Design review of an antibody Fv against a Spirosomataceae nucleotidyltransferase

Target sequence, a nucleotidyltransferase from Spirosomataceae or possibly one domain of it: MHTRTINIIRNYFRNKPVRKAYIFGSYARNEQSKDSDLDILVDIDSNENVSLFEFGRMLEDLKELLKVDIDLVAEDGLSKHIKPFIDKDKILIYER

Starting antibody, VH and VL: VH: EVQLVESGGGLVKPGGSLKLSCAASGFTFSKYWMSWVRQTPEKRLEWVAMISKKGTMIYYPDSVKGRFTISRDNAKNTLYLQMSSLRSEDTAMYYCARAELKTGLRYWGQGTLVTVSS VL: DIQMTQSPASQSASLGESVTITCLASQTVYDYLAWYQQKPGKSPQLLIYAADKLADGVPSRFSGSGSGTKFSFKISSLQAEDFVSYYCQQLNRRSPTFGGGTKLEIK

Here is the predicted structure of the unmutated complex.
Amino acid sequence: MHTRTINIIRNYFRNKPVRKAYIFGSYARNEQSKDSDLDILVDIDSNENVSLFEFGRMLEDLKELLKVDIDLVAEDGLSKHIKPFIDKDKILIYER
Amino acid sequence: EVQLVESGGGLVKPGGSLKLSCAASGFTFSKYWMSWVRQTPEKRLEWVAMISKKGTMIYYPDSVKGRFTISRDNAKNTLYLQMSSLRSEDTAMYYCARAELKTGLRYWGQGTLVTVSS
Amino acid sequence: DIQMTQSPASQSASLGESVTITCLASQTVYDYLAWYQQKPGKSPQLLIYAADKLADGVPSRFSGSGSGTKFSFKISSLQAEDFVSYYCQQLNRRSPTFGGGTKLEIK
């Protein structure tokens, strides 16, 4: 994954209610194809009421900035069955 | 043409279980969040569950949390709702809907009726 | 959860009149509000999103306004097919709740 891409993501999250962001999935494993989603896991500040539309806005903004399909996942909604697989692959790219 | 077709509804006794299905066609199912919404006999609309594109995020209201499980099979273009410990207040028409985070619930199925009665 | 209080629960009106329906949110939802129409025996259909934007194919006699906690939905020059039910919905990541609905009846 390009350093420029990581910097765009880091700069985007600086003014968002996001404490940490990770890449996971195929992009974290260098196994992505042309049709792969860029999978981003975020730790949303628990003191913020983040609406579904605000969450969707972050997803669409990143899609626009990066010109790739995005799958944005919040830790607070993460399925217990999926969490171990994500924790295994995830790479920290942003921390407040 | 976007189509969502629910099935699996029926009559069930309190405490019972039921699994609903929603067959999706006419769009790339794996690119959209999906939702279950129910409509009570009093015509109130109640959100029941939300699931992200890959099933990695799942949300429920307190009224069904622990009793209902939403899931999806993107290879089969199918959304599911496993319901257990059913109560009379769960009686409703259950709709499958495609969730568009920008615009809301743009496409809905026809619904499948669940009746919980002794 | 964000509670949505929709009023009135029912409204009578005549063809050609205008009506306004209100939704109040228990806390701010900014402009993240949708309005749906539901004809008898059918599922709801999206009319308005983002408080004031018409969905594709929706006639311009439908309009929405408001932000924060108070939202209005207006139908100008009522047509026969408009005498059905209407619902608002706020869009929250965890709890996208609906208003209680308004049934519009012909006088």

The site included a target helix bearing Leu52, Phe53, Phe55 and Gly56, and the loop from Asn49 to Ser51 leading into it. Alongside lay strand residues, including Asp39, Ile44 and Asp71 to Ala74, and a loop from Asp76 to Ser79. Binder residues carry a VH or VL label, and numbering is sequential along each chain rather than by an antibody scheme. All structures and binding outcomes were computed predictions, not measurements.

The first step combined VL Tyr30Phe and VL Asn92Leu, and the binder was predicted to be looser than the starting design. Both edits removed polar groups, from CDR-L1 and CDR-L3 respectively. Neither design could be placed reliably on the target, so contacts offered no explanation. The start remained the running best.

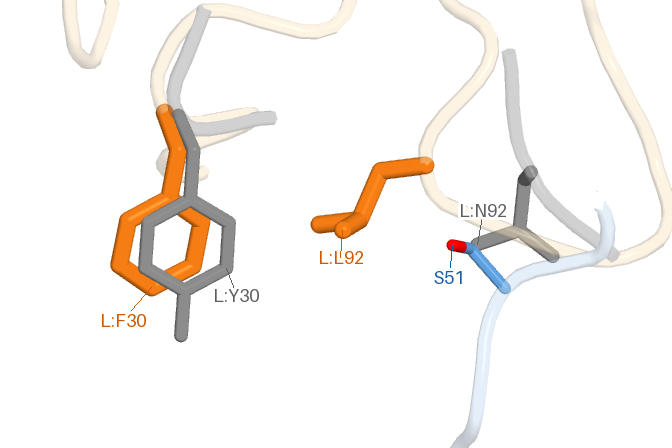
VL Tyr30Phe and VL Asn92Leu near target Ser51, with the old binder laid onto the new pose, old side chains in gray, new ones in orange and target residues in blue. The close-ups each come from a single predicted structure, whose polar contacts are dashed; the discussion ignores those that don't recur across predictions.

In the model, VH Tyr59Pro in CDR-H2 appeared to leave the binder worse at binding, and it was dropped. Proline removes a backbone hydrogen-bond donor and restricts the chain, but with both poses uncertain, the cause remained unknown.

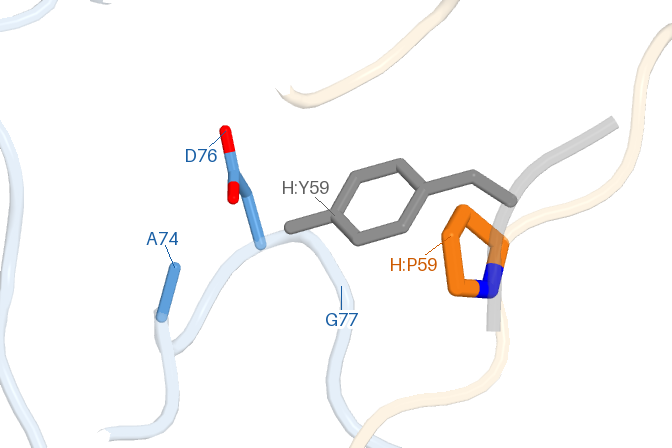
VH Tyr59Pro with target Ala74, Asp76 and Gly77.

The model suggested that VH Lys102Met in CDR-H3 raised affinity, and the edit was kept. The complex now had a credible pose, with the methionine lying against target Phe53, Gly56 and Arg57. An uncharged, flexible side chain probably suited this helical face better than a lysine, which would have brought positive charge close to the arginine.

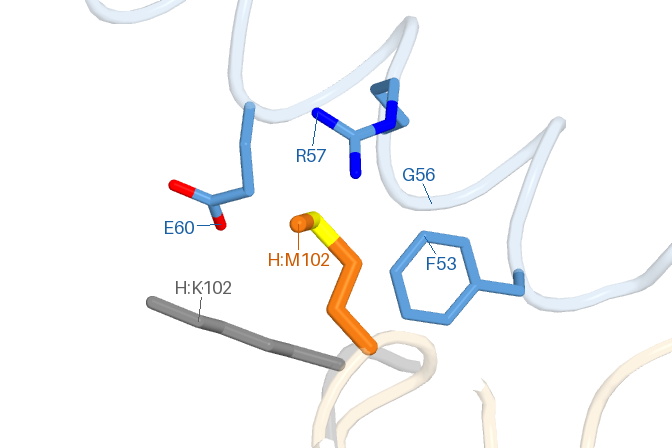
VH Lys102Met with target Phe53, Gly56, Arg57 and Glu60.

With VH Lys54Tyr and VH Leu101Pro together, predicted binding was looser than for the running best. Beforehand, the CDR-H2 lysine had formed a salt bridge with target Asp39 and rested against Asp71, while the CDR-H3 leucine had covered target Leu52 and Gly56. Afterwards the pose was uncertain. Either edit could have been responsible, and both were discarded.

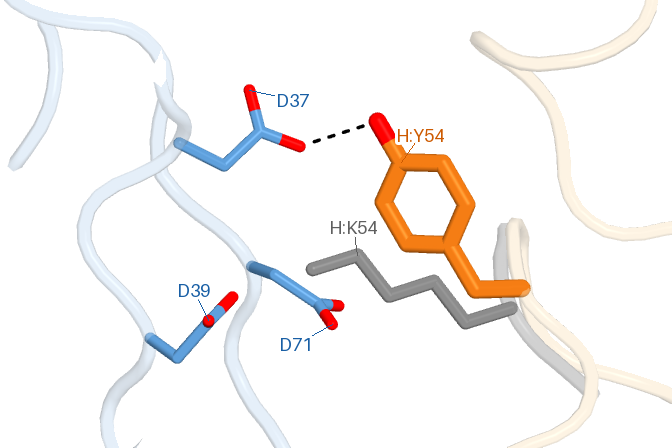
VH Lys54Tyr with target Asp37, Asp39 and Asp71.

VL Arg93Ser in CDR-L3 appeared to leave the modelled binder no better or worse. Both arginine and serine only grazed target Ser51 and Leu52, so there was probably little to lose in this pose. The arginine stayed.

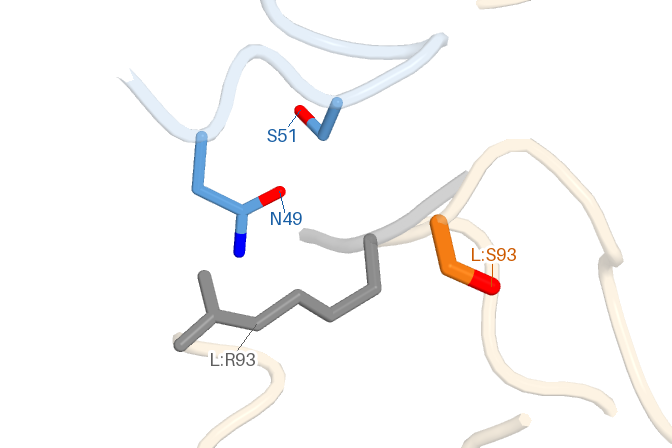
VL Arg93Ser with target Asn49 and Ser51.

VH Thr56Phe in CDR-H2 left predicted affinity about where it was. The phenylalanine kept the threonine's contacts with target Val73 and Ile82, reached Phe24, and made a backbone hydrogen bond with Ser79. The added contacts brought no evident benefit, and the edit was not adopted.

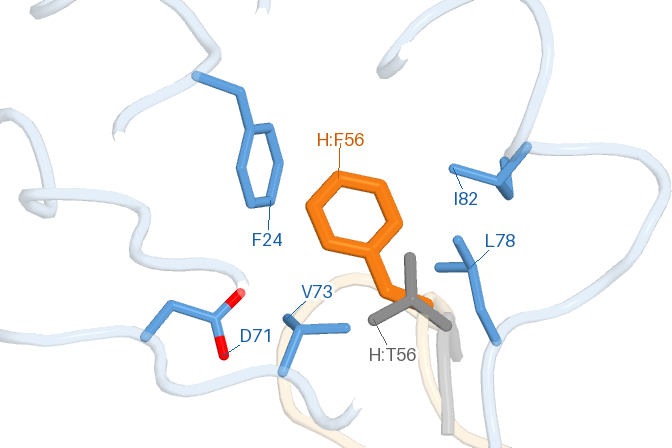
VH Thr56Phe with target Phe24, Asp71, Val73, Leu78 and Ile82.

The next step, VH Trp33Tyr in CDR-H1, gave a binder predicted to be tighter than the running best. The tryptophan had leaned on target Phe55, whereas the tyrosine hydrogen-bonded to the backbone of target Leu72. VH Met50 also gained contact with target Leu52, and VH Tyr59 with target Asp76. The smaller ring may have let its neighbours settle closer while supplying a polar contact of its own. The edit was carried forward.

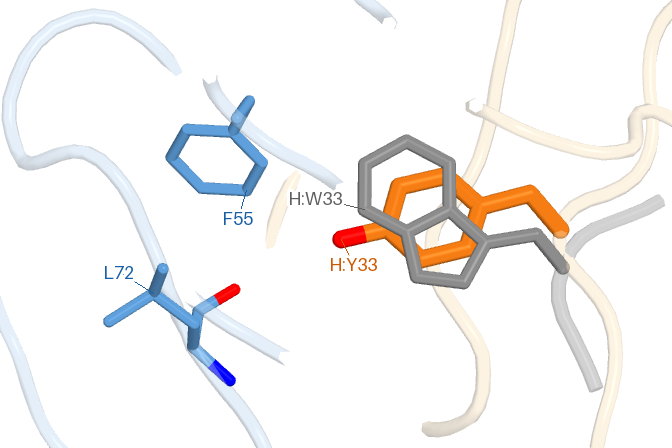
VH Trp33Tyr with target Phe55 and Leu72.

In the model, VL Pro96Leu in CDR-L3 made the binder far better at binding, and it was kept. The proline had made no consistent contact and the leucine only brushed target Leu52, which hardly explained so large a gain. However, new hydrogen bonds ran from VH Tyr59 to the backbone of target Gly77 and from VL Asn92 to that of target Val50. Replacing the proline may have let the loop, and the Fv with it, seat differently.

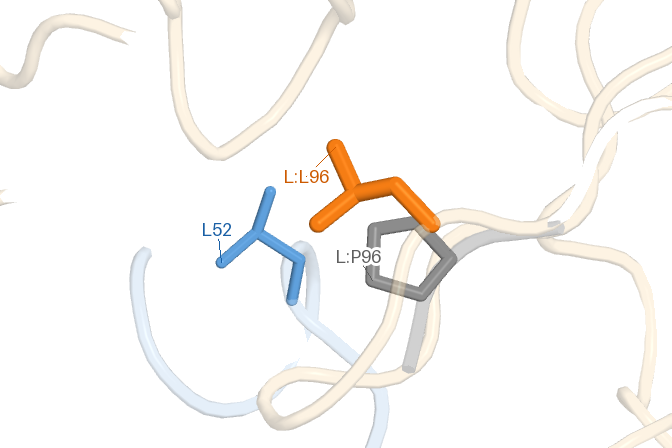
VL Pro96Leu with target Leu52.

The model suggested that VL Arg94Tyr, also in CDR-L3, left affinity far lower than before. The arginine's salt bridge with target Asp76 gave way to a hydrogen bond and packing. VL Asn92 and VL Arg93 lost their hydrogen bonds to the backbone of target Val50, and VL Arg93 left target Ile44, although VL Tyr32 gained a hydrogen bond to target Glu54. The charge pair probably helped hold the loop in place. The edit was rejected.

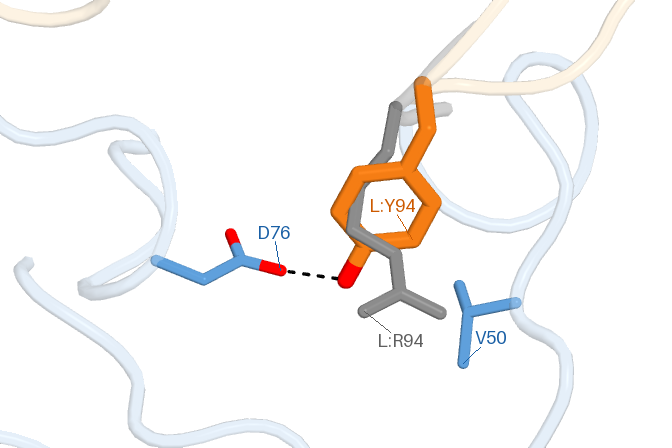
VL Arg94Tyr with target Val50 and Asp76.

VL Arg93Glu was predicted to bind far more loosely than the running best and was not kept. In contrast to its marginal role when serine was tried, the arginine now lay against target Ile44, Val50, Leu52 and Phe55, with a backbone hydrogen bond to Val50 and a salt bridge to Asp76. Glutamate held no lasting contact, plausibly because this partly hydrophobic, partly acidic patch disfavored a negative charge. VL Thr28 and VL Tyr30 also let go of target Asn49, and VL Leu91 lost its backbone bond to target Leu52. Gains elsewhere, including a salt bridge from VH Lys31 to target Asp37, did not compensate.

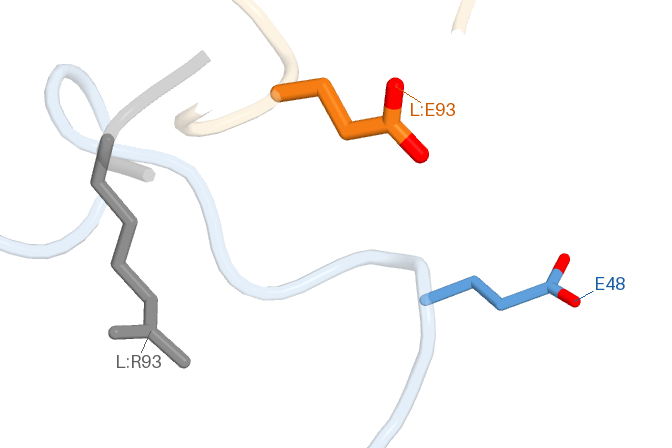
VL Arg93Glu with target Glu48, the old binder laid onto the new pose.

VH Ser52Asn paired with VL Arg93Glu appeared to leave the modelled binder worse, and neither edit was retained from this step. In CDR-H2, the asparagine hydrogen-bonded to target Asp71, where serine had found no regular partner. The glutamate only skimmed target Leu52, the CDR-L1 contacts with target Asn49 were lost again, and VH Tyr59 lost its bond to target Gly77. Given the preceding step, glutamate was the likelier cause.

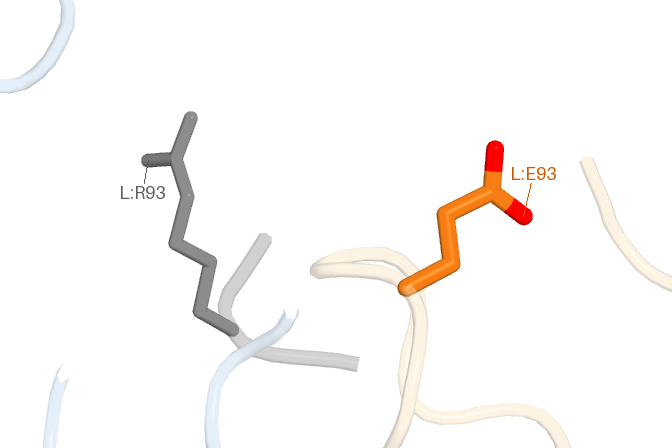
VL Arg93Glu, the old binder laid onto the new pose, with no target residue near enough to draw.

VL Val29Ile in CDR-L1 left computed affinity essentially unchanged. Either side chain made only glancing contact with target Asn49, so the extra carbon seemed to have little to do. Valine was retained.

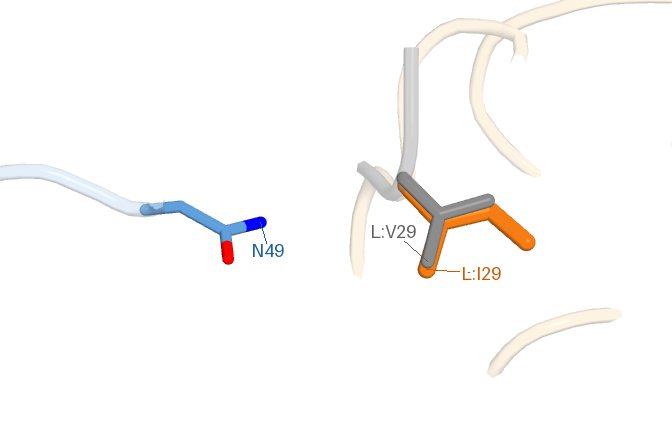
VL Val29Ile with target Asn49.

VH Ser52Asn with VH Lys53Thr, both in CDR-H2, was predicted to bind more tightly than the running best, and both edits went forward. The asparagine again hydrogen-bonded to target Asp71, now joined by VH Thr56. The lysine had touched that aspartate and bonded to the backbone of target Ile70, whereas its replacement scarcely reached the aspartate. VH Tyr33 also lost its bond to target Leu72. Neutral donors around the carboxylate may have outweighed these losses, but neither edit was tested alone.

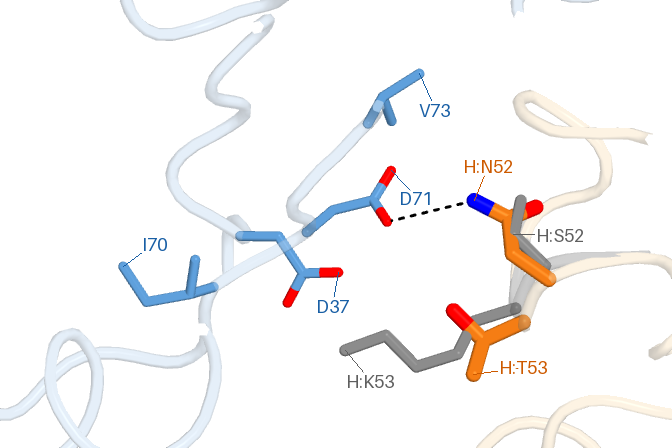
VH Ser52Asn and VH Lys53Thr with target Asp37, Ile70, Asp71 and Val73.

On this new background, VL Arg93Glu again appeared to worsen modelled binding and was dropped. The arginine's packing, backbone bond and salt bridge all disappeared, as did the CDR-L1 contacts with target Asn49 and a backbone bond between VH Leu101 and target Phe53. Closer contact between VL Leu96 and target Leu52 was evidently not enough to offset them.

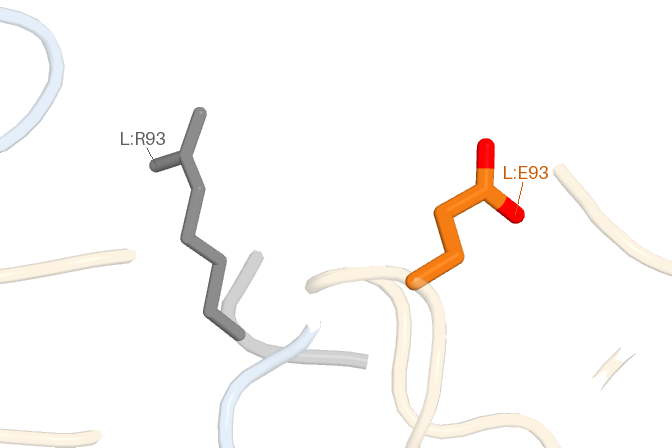
VL Arg93Glu, the old binder laid onto the new pose, with no target residue within drawing range.

The model suggested that VH Ala99Leu with VL Tyr30Asn raised affinity, and both were adopted. In CDR-H3, the leucine reached target Leu52 where alanine had made no stable contact, while VH Met50 lost its hold on that residue. In CDR-L1, the tyrosine's packing against target Asn49 became a light touch on Asn49 and Glu54. Better hydrophobic cover of target Leu52 was a plausible reason, though the step did not separate the edits.

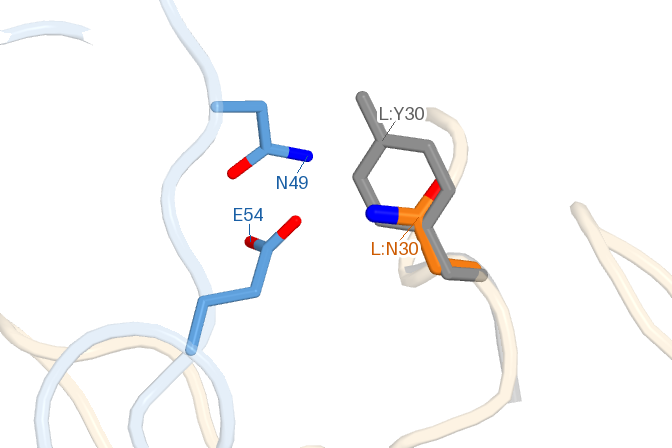
VL Tyr30Asn with target Asn49 and Glu54.

VL Arg93Phe was predicted to be on par with the running best, so arginine stayed. The ring preserved the packing against target Ile44, Val50, Leu52 and Phe55 and the backbone bond to Val50, and it added Ala74. The salt bridge was gone, but VL Asn30 gained a hydrogen bond to the target backbone at Asn49, as did VL Arg94 at Ile44 and Asp45. Positive charge here seemed replaceable when a large side chain still filled the patch.

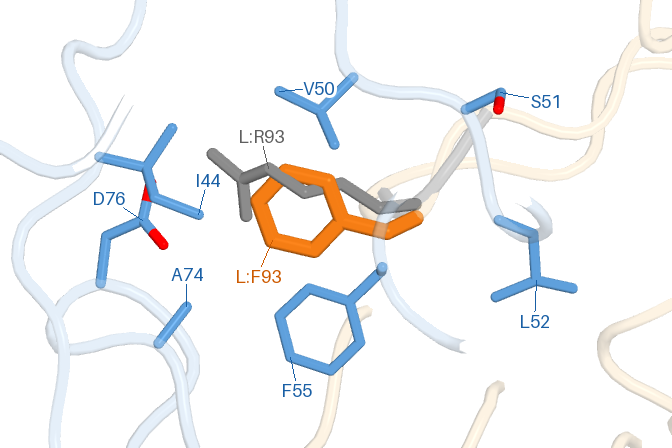
VL Arg93Phe with target Ile44, Val50, Ser51, Leu52, Phe55, Ala74 and Asp76.

The best design overall carried Trp33Tyr, Ser52Asn, Lys53Thr, Ala99Leu and Lys102Met in VH, and Tyr30Asn and Pro96Leu in VL. It was predicted to bind far better than the start, through a confidently modelled interface.

Final sequence: VH: EVQLVESGGGLVKPGGSLKLSCAASGFTFSKYYMSWVRQTPEKRLEWVAMINTKGTMIYYPDSVKGRFTISRDNAKNTLYLQMSSLRSEDTAMYYCARLELMTGLRYWGQGTLVTVSS VL: DIQMTQSPASQSASLGESVTITCLASQTVNDYLAWYQQKPGKSPQLLIYAADKLADGVPSRFSGSGSGTKFSFKISSLQAEDFVSYYCQQLNRRSLTFGGGTKLEIK

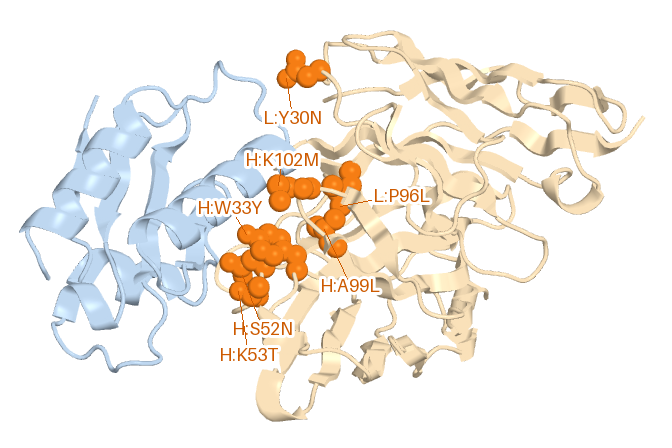
The whole final complex, with the target pale blue, the binder pale orange and side chains that differ from the start as orange spheres.

Against the target helix, the predictions favored nonpolar side chains: VH Leu99, VH Leu101 and VL Leu91 around target Leu52, and VH Met102 over target Phe53 and Gly56. Against the aspartates, they favored positive charges and hydrogen-bond donors: VL Arg94 and VH Tyr59 at target Asp76, VH Lys54 at target Asp37 and Asp39, and VH Asn52 and VH Thr56 at target Asp71. Once CDR-L3 was seated, either arginine or phenylalanine suited VL position 93. The predictions also preferred tyrosine to tryptophan at VH position 33 and, strongly, leucine to proline at VL position 96. They argued against glutamate at VL position 93, tyrosine at VL position 94 and proline at VH position 59. Two other changes were disfavored only as pairs: VH Lys54Tyr with VH Leu101Pro, and VL Tyr30Phe with VL Asn92Leu.